An arginine near the end of the target chain stood out at this site on restriction endonuclease subunit S, from Bacillota. It offered a positive charge and hydrogen bond donors at one end of a long, largely helical surface, against which lay a 71-residue minibinder with two helices. All structures and binding effects described here were predicted by computation, not measured.

Target sequence: MRKVSLGSLVNIRTGKLDANASNPEGKYPFFTCSRETLKIDTYSYDCECVLVAGNGDLNVKYYNGKFDAYQRTYIIESIDKNILNVKYLYYFMQLYVSKLRQMSIGGVIKYIKLNYLTDAKIPLPNIEKQNKIVKVLEKAQELIDKRKAQIEALDQLTQSVFLEMFGDPKTNPKNWDVIPLGELFEIKTGGTPSRENKNYWQNGKIPWVKTTEIKENTILVTEEYITEEGLRNSNAVLLPKNTILIAMYGQGKTRGRTAKLGIEATTNQACAAILPCKEHNPDFIWRQLMMQYQTLRDLGRGGNQPNLNLTLIKQFKIIVPPLSQQNTFAKIIQKIEFQKDLLQKSLVELENNFNSLMQRAFKGELFND

Starting binder sequence: MDDDDDDSEEKDEEVVRVLERMIKKFSKLVKNLESLDSPGKSPPRKKVVDKLREFPPDLKEFIREFKEERR

Predicted complex (target, then binder):
């Protein structure tokens, strides 16, 4: 397949605005280097283009219409759409920029320079073949998006089951008992063995959870492990299966997130650990806490230090319906979660197919000439 | 090796095979969700089931169009 320098096929500009020009009530997209598309009141551009973040996570977006852009966002337009389809360019740029992102992780680049874009070699089949490639890739992406929406619908179903059985915990319309977590459970924090002593970490087999791993999930594996020596010589505590973890510290949306241990594990000092007990179902308790994510974050309000602590966690009140109803709820949710896991595996397969189609498309192996 | 046409045909068959497996397993997933014994949840469950039922036709259409574009 013939390859052509991208610089001969496109016009490349940058935006001109500072990132803080955004307005959440604006009617036009504002493309910055963040993954999230912001809003703005006015526009400087009205075109069909590919937008490439010059720094940050180096994301790639497609847009056709009125917008504005941050000064480090590249705006890439086809000179002649009969020679280079803009959606074809978009899919190529996703593949190409992912390679540049790997170089950024390795410290080879810190940001995308203009010549990285103009010097890129794009496979350039005729426009009819480009259109066929776009059609296949768009349809494959639609299957992925629909599967993601179905997985989200199962999360909404879980929430609906909770609300029908128990009501909203915040308003407690069914008048259940309301009791602080510290009166119901033993609650601990963890610890971090000294990083300077490699005997605490090297060849460790005891899972050690960090707040970044707390993502509204059941934890079955961890990124790091500690040794028995590390456990004995630190404030780390071995916690049983079904312990619920709350992230007390962390950037972004991390504070207030929860997870449940599916294995025995330890945690760092930034996690609160709610130990299981026989009087309450851990799946019920965990799901209630997930529904109250924003309420948990709001406990730590205060401009400069919004972190949570054990005192705040222990004082947090929850509804406490009878154990038999907690167990009924948990059985229903376990069946829903089993189906969700099957859909998530299917999503991986759809993503693998999409990635295979992408690679074949730009190697000239998807359609015979 | 110089078996590019055979590799491409095998890769096409793999895409189709994966999607056909999803169609075959799909009715079981829908039946499992329809059989949930939970109080007072007919409308949310129906919405989820209806959205899931739309997916096999989408997969079949993709397979049909994928095969057509190649021949």
């Amino acid at each position: 397949m013939r390859k052509v320098s991208l610089g001969s096929l496109v016009n490349i500009r940058t935006g001109k605005l500072d990132a803080n020009a955004s307005n959440p009530e604006g009617k036009y997209p504002f493309f910055t280097c963040s993954r999230e598309t912001l809003k703005i009141d006015t526009y400087s551009y009205d075109c069909e283009c590919v937008l490439v973040a010059g720094n940050g996570d180096l994301n790639v977006k497609y847009y056709n219409g009125k917008f504005d852009a941050y000064q480090r966002t590249y705006i890439i337009e086809s000179i002649d759409k009969n020679i280079l389809n803009v959606k074809y360019l978009y899919y190529f740029m996703q593949l190409y920029v992912s390679k540049l992102r790997q170089m950024s992780i390795g410290g080879v680049i810190k940001y995308i320079k203009l010549n990285y874009l103009t010097d890129a070699k794009i496979p350039l089949p005729n426009i009819e073949k480009q259109n066929k490639i776009v059609k296949v890739l768009e349809k494959a992406q639609e299957l992925i998006d629909k599967r993601k929406a179905q997985i989200e619908a199962l999360d909404q179903l879980t929430q609906s089951v909770f609300l029908e059985m128990f009501g909203d915990p915040k308003t407690n319309p069914k008048n259940w008992d309301v009791i602080p977590l510290g009166e119901l459970f033993e609650i601990k924090t963890g610890g971090t063995p000294s990083r300077e002593n490699k005997n605490y970490w090297q060849n460790g087999k005891i899972p050690w959870v960090k707040t970044t791993e707390i993502k509204e999930n059941t934890i079955l594996v961890t990124e790091e492990y500690i040794t028995e020596e590390g456990l004995r010589n630190s404030n780390a505590v071995l916690l049983p299966k079904n312990t619920i973890l709350i992230a007390m510290y962390g950037q972004g949306k991390t504070r207030g997130r929860t997870a449940k241990l599916g294995i025995e594990a330890t945690t760092n000092q930034a996690c609160a650990a709610i130990l299981p007990c026989k009087e309450h179902n851990p799946d019920f308790i965990w799901r209630q806490l997930m529904m109250q994510y924003q309420t948990l974050r709001d406990l730590g309000r205060g401009g400069n230090q919004p972190n949570l602590n054990l005192t705040l966690i222990k004082q947090f009140k929850i509804i406490v319906p009878p154990l038999s109803q907690q167990n009924t709820f948990a059985k229903i949710i376990q069946k829903i979660e089993f189906q969700k896991d099957l859909l998530q595996k299917s999503l991986v397969e759809l993503e693998n197919n999409f990635n295979s189609l992408m690679q074949r498309a730009f190697k000239g192996e998807l359609f015979n000439d | 090796m110089d078996d590019d046409d055979d590799d491409s045909e095998e890769k096409d068959e793999e895409v189709v095979r994966v999607l056909e497996r999803m169609i075959k397993k799909f009715s079981k997933l829908v039946k499992n969700l329809e059989s949930l014994d939970s109080p007072g949840k007919s409308p949310p469950r129906k919405k989820v089931v209806d959205k899931l039922r739309e997916f096999p036709p989408d997969l079949k259409e993709f397979i049909r169009e994928f095969k057509e574009e190649r021949r």

That arginine, target R360, met binder S8, K11 and D12. The rest of the binder's first helix ran past target N353, L350 and Q339, and its second helix came back along target L157, Q150, L143 and V136. Throughout, positions up to 71 are the binder's, and those above 100 are the target's. Each mutant was made from the working design, meaning the best sequence up to that point, and compared with it.

## Mutant 1: K51->M

Binder K51, in the second helix, made a backbone hydrogen bond with target Q150. K51->M was likely a large improvement, and the mutant became the working design.

M51 kept the hydrogen bond and also packed against target A149 and Q150, while binder P44 gained contact with L157. Methionine is nearly as long as lysine but uncharged, so it could probably lie on this surface without the cost of stripping water from an ammonium group.

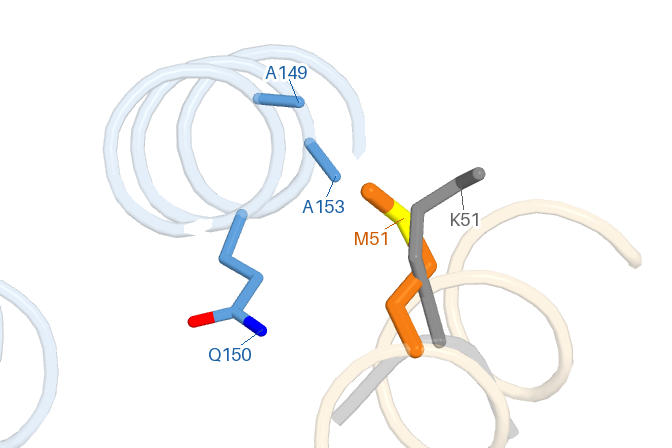
K51->M beside target A149, Q150 and A153, with the old side chain gray, the new one orange and target residues blue. Here and below, any dashes link polar atoms that lie close in one sampled model; the text goes by what most predictions agree on, which may be fewer bonds.

## Mutant 2: R45->K

Binder R45, early in the second helix, only grazed target L157. With R45->K, the binder was predicted to hold the target far less firmly, so arginine stayed.

The mutant could not be placed reliably on the target. Lysine preserved the charge, and the faint original contact did not explain so large a loss.

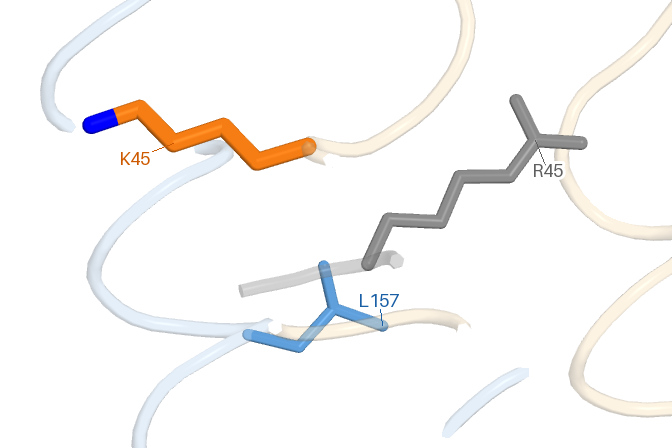
R45->K near target L157, with the mutant laid onto the earlier design's pose.

## Mutant 3: V15->A

In the first helix, V15 rested against target N353 and shared a backbone hydrogen bond with it. Predicted affinity for V15->A was severely compromised, and valine was retained.

No dependable bound arrangement emerged. Alanine has the same backbone but lacks valine's branch, which suggested that side-chain packing was what mattered here.

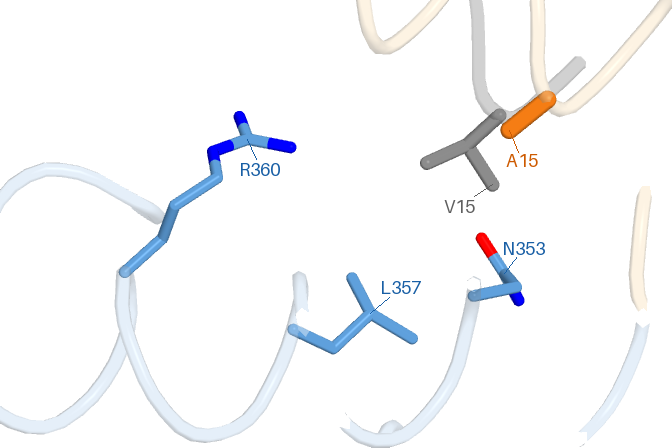
V15->A with target N353, L357 and R360.

## Mutant 4: F62->Y

The ring of F62, in the second helix, lay against target K139, A140 and L143. The F62->Y mutant was expected to bind far worse and was set aside.

Its position on the target was uncertain. Tyrosine adds only a hydroxyl, but that group may have lacked either room or a hydrogen bond partner in this largely nonpolar patch.

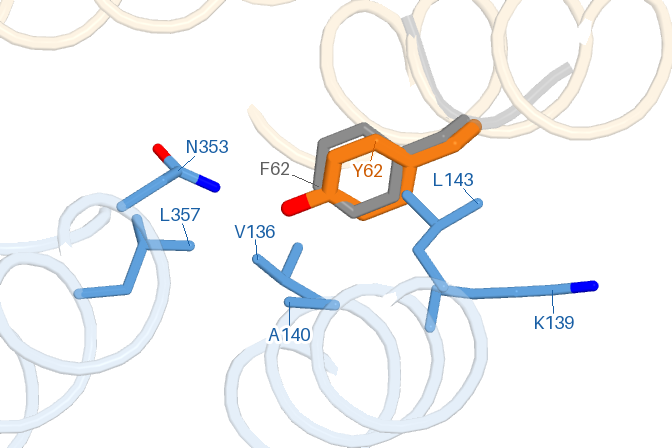
F62->Y among target V136, K139, A140, L143, N353 and L357.

## Mutant 5: F62->W

F62->W put an indole in place of the same phenyl ring beside target K139, A140 and L143. Under this substitution, the modelled interface became much weaker, and F62 remained.

Again there was no trustworthy complex to inspect. Tyrosine and tryptophan are both larger than phenylalanine and both carry a polar group, so the two results suggested a snug, nonpolar site where aromatic character alone was insufficient.

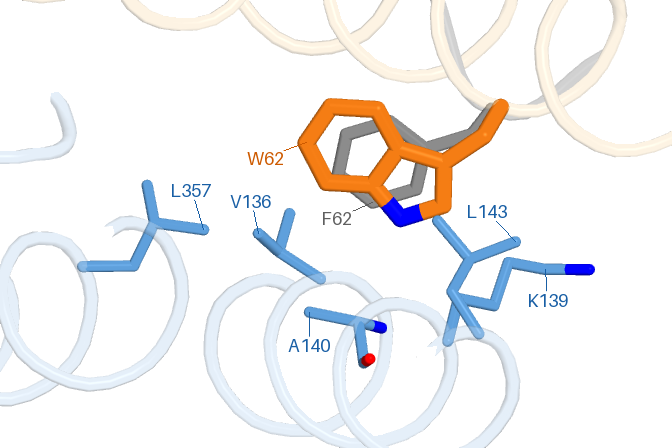
F62->W among target V136, K139, A140, L143 and L357.

## Mutant 6: R70->K

Near the binder's C terminus, R70 hydrogen bonded to the backbone of target L366 and sat close to the positive charge of R360. R70->K likely favored complex formation and was carried forward.

K70 preserved the hydrogen bond and added packing against target F367. Elsewhere, S8 gained a backbone hydrogen bond with R360, and F62 reached V136. The like charges remained close, so a better fit of the slimmer side chain seemed a likelier cause than relief of repulsion.

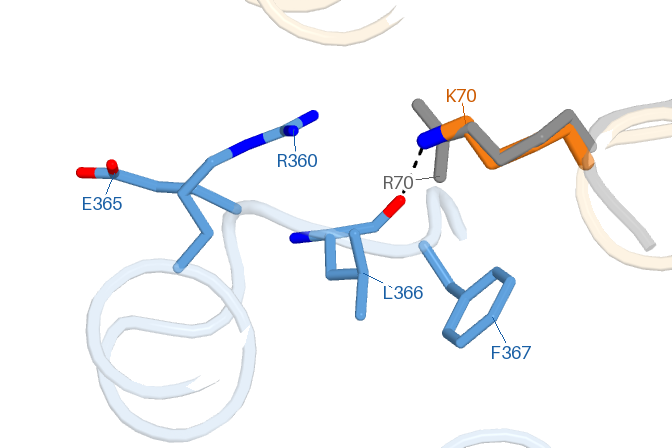
R70->K beside target R360, E365, L366 and F367.

## Mutant 7: F26->T

F26, in the first helix, had no persistent contact with the target. F26->T was a predicted improvement and joined the working design.

T26 formed a hydrogen bond with target R147, although a salt bridge between binder R21 and target E349 disappeared. The small side chain presumably gave the arginine a hydroxyl acceptor where the bulky ring had offered little.

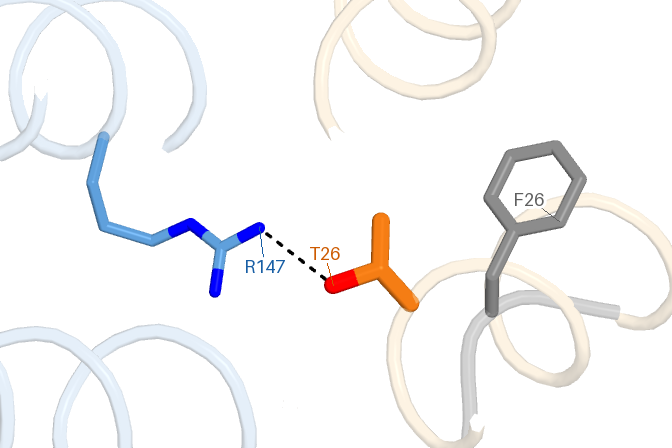
F26->T beside target R147.

## Mutant 8: D37->F

D37, in the loop between the binder's helices, brushed target I332. With D37->F, the binder was computed to hold the target much less firmly, and aspartate was kept.

No convincing binding mode was found, and the sparse contacts did not account for this. Aspartate may have supported the shape of the loop itself.

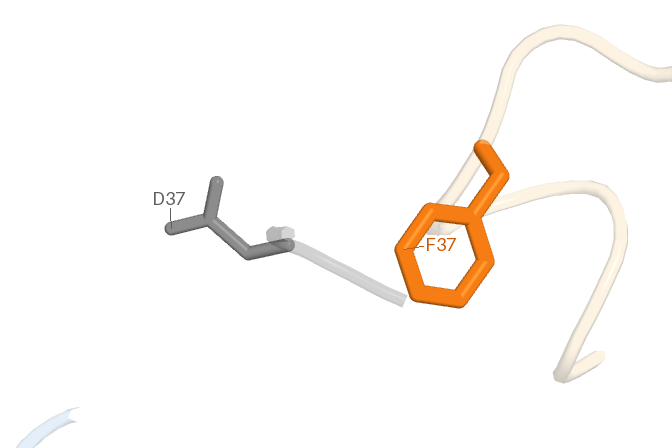
D37->F, with the mutant laid onto the earlier design's pose and no target residue near enough to draw.

## Mutant 9: F55->Q

Midway along the second helix, F55 nestled among target L143, K146, R147 and Q150. Expected affinity for F55->Q was heavily compromised, so the substitution was dropped.

The mutant had no well-defined placement. Lysine, arginine and glutamine have polar tips but hydrocarbon stems, and together with L143 these target residues probably formed a bed better suited to a broad ring than to a flexible amide.

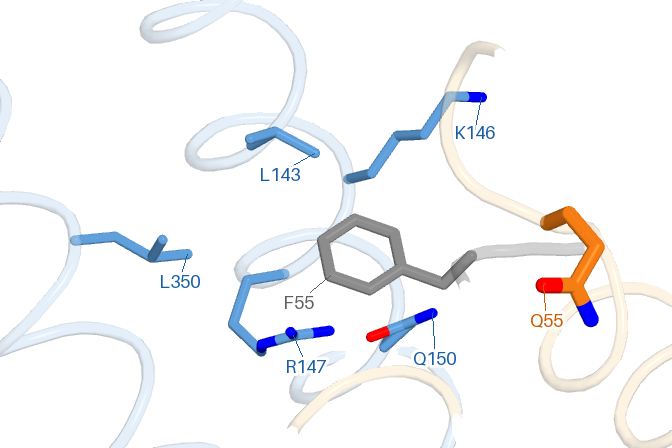
F55->Q with target L143, K146, R147, Q150 and L350.

## Mutant 10: E69->L

E69, late in the second helix, formed a salt bridge with target K135 and touched F367. The E69->L mutant was predicted to bind about as well, and the working design kept glutamate.

L69 packed against target K132, I133, V136, L366 and F367. Binder E65 took over the bridge to K135, E61 met K139, and F62 met L357. In the first helix, however, V15 lost its contacts with N353, and S8 its backbone hydrogen bond with R360. Gains along one helix may have been cancelled by losses along the other.

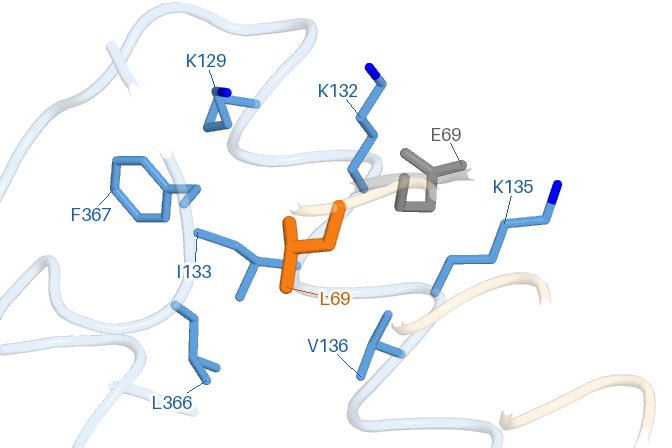
E69->L with target K132, I133, K135, V136, L366 and F367.

## Mutant 11: P44->M

At the start of the second helix, P44 leaned on target L157 and S160. Under P44->M, the modelled interface became neither appreciably stronger nor weaker, and proline stayed.

M44 kept both neighbors and extended to target A153 and Q156. The extra packing was perhaps offset by the loss of proline's rigidity, which suits the first turn of a helix.

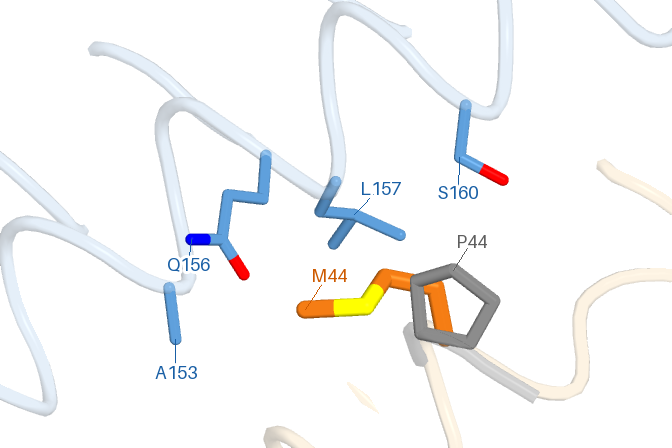
P44->M beside target A153, Q156, L157 and S160.

## Mutant 12: M22->Q

M22, in the first helix, lay across target S346 and L350. M22->Q likely left complex formation little affected and was not adopted.

Q22 still touched S346 and hydrogen bonded to it, R147 and E349, while binder N32 gained a hydrogen bond to Q339. Packing with L350 was lost, as were F55's contact with Q150 and the backbone-mediated bonds of S8. The new polar contacts apparently only made up for these losses and for the cost of taking an amide out of water.

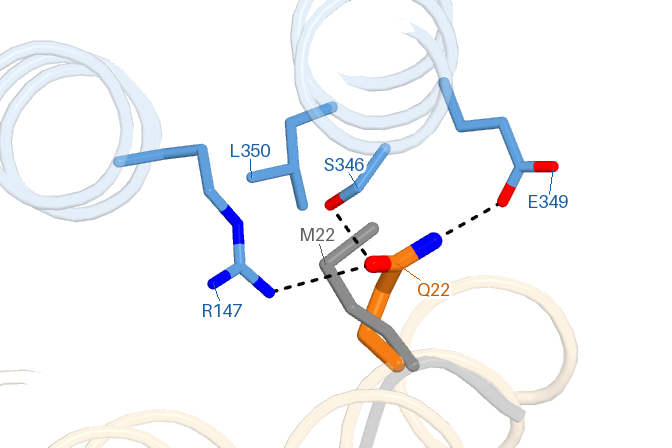
M22->Q with target R147, S346, E349 and L350.

## Mutant 13: S42->N

The binder's loop residue S42 made glancing contact with target L157, S160 and E164. S42->N was likely a wash, and serine remained.

N42 merely skimmed S160. Both small polar residues probably faced mostly solvent and contributed little to the interface.

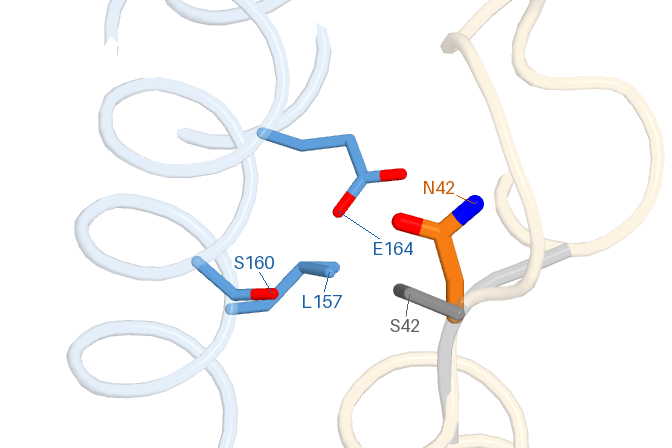
S42->N near target L157, S160 and E164.

## Mutant 14: F66->N

F66, in the second helix, sat against target V136, L357 and L366. With F66->N, the binder was expected to hold the target far less firmly, so phenylalanine was retained.

The complex could not be modelled with confidence. The old ring's partners were all aliphatic, and a short, polar asparagine could presumably neither span them nor satisfy its amide there.

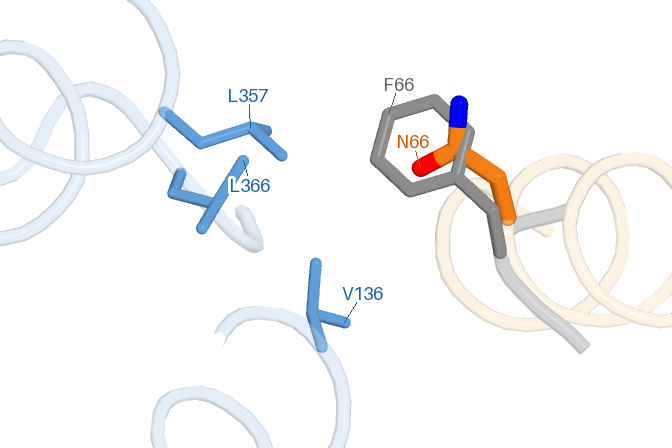
F66->N among target V136, L357 and L366.

## Mutant 15: D3->Y

D3, in the binder's acidic N-terminal stretch, made no lasting contact with the target. Computed affinity for D3->Y was essentially unaltered, and the working design did not change.

Y3 found no steady partner either, consistent with a position outside the interface.

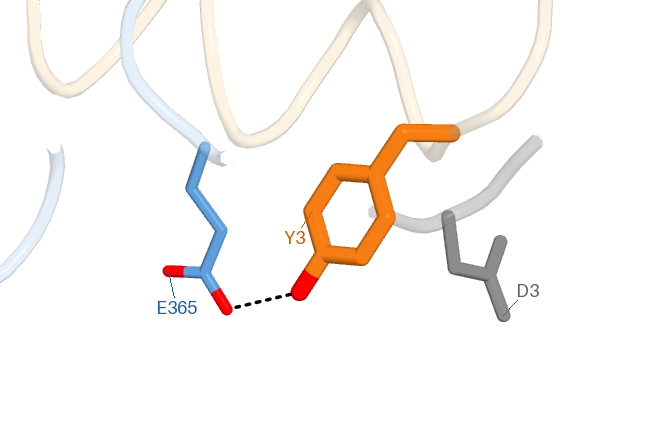
D3->Y with target E365, the old binder laid onto the new pose.

## Mutant 16: L33->I

Toward the end of the first helix, L33 touched target L154 and Q339. The L33->I mutant was predicted to bind much as before, and leucine stayed.

I33 kept Q339 but lost L154, while binder N32 gained a hydrogen bond to Q339. Moving the side chain's branch seemed to trade one modest contact for another.

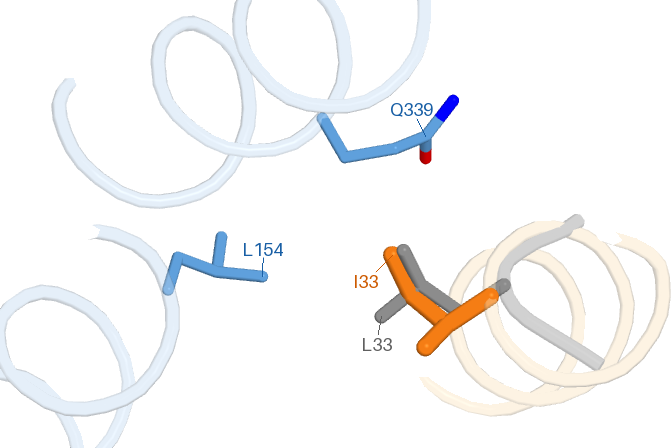
L33->I beside target L154 and Q339.

## Mutant 17: P44->I

P44->I placed a branched side chain where binder proline met target L157 and S160. Under this substitution, the predicted interface remained about as strong, and proline was kept.

I44 held both contacts and added target Q156. As with methionine, wider coverage brought no evident benefit, suggesting a tolerant position at the edge of the site.

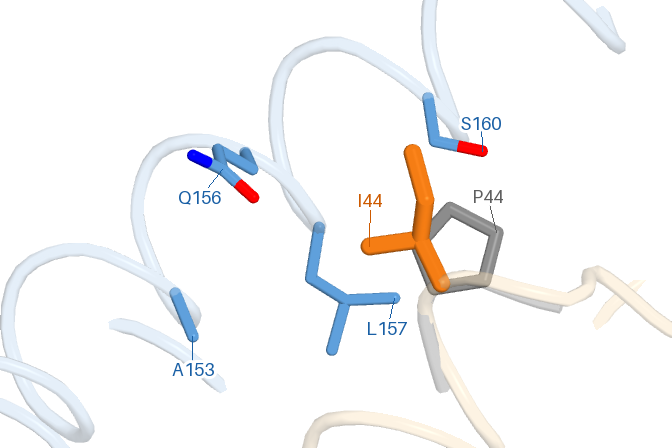
P44->I beside target A153, Q156, L157 and S160.

## The final design and the target's preferences

The best design overall was mutant 7, which carried F26->T/K51->M/R70->K. It was predicted to bind far better than the starting sequence, and its interface was modelled with confidence.

Final binder sequence: MDDDDDDSEEKDEEVVRVLERMIKKTSKLVKNLESLDSPGKSPPRKKVVDMLREFPPDLKEFIREFKEEKR

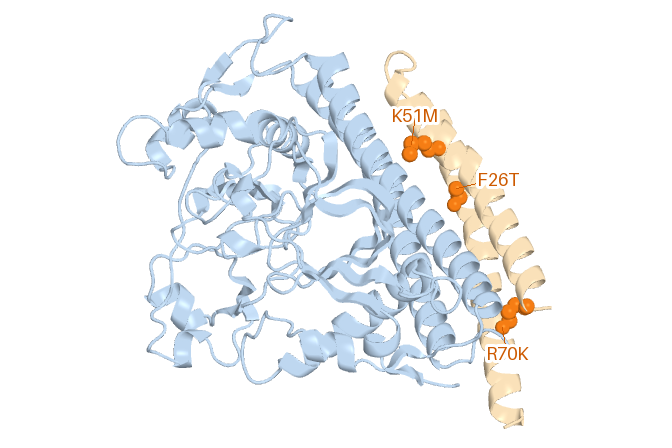
The final complex, with the target pale blue, the binder pale orange and the side chains from F26->T/K51->M/R70->K as orange spheres.

The predictions favored a binder with a nonpolar face along its second helix: phenylalanine at 55, 62 and 66 over the target surface around L143 and V136, and methionine at 51 against A149 and Q150. On the first helix, they favored valine over alanine at 15 and a small hydrogen bonding residue, threonine, at 26 opposite target R147. Lysine was preferred to arginine at 70, beside target L366 and F367. The polar contacts of S8 and D12 with R360, and of D58 with K146, were present in both the starting and final models, although those positions were never varied.

The predictions argued against amides at 55 or 66, against larger and more polar rings at 62, and against assuming that lightly contacting residues such as D37 and R45 were free to change. Positions 3, 22, 33, 42, 44 and 69 tolerated the substitutions tried, but added contacts among them brought no clear gain in predicted binding.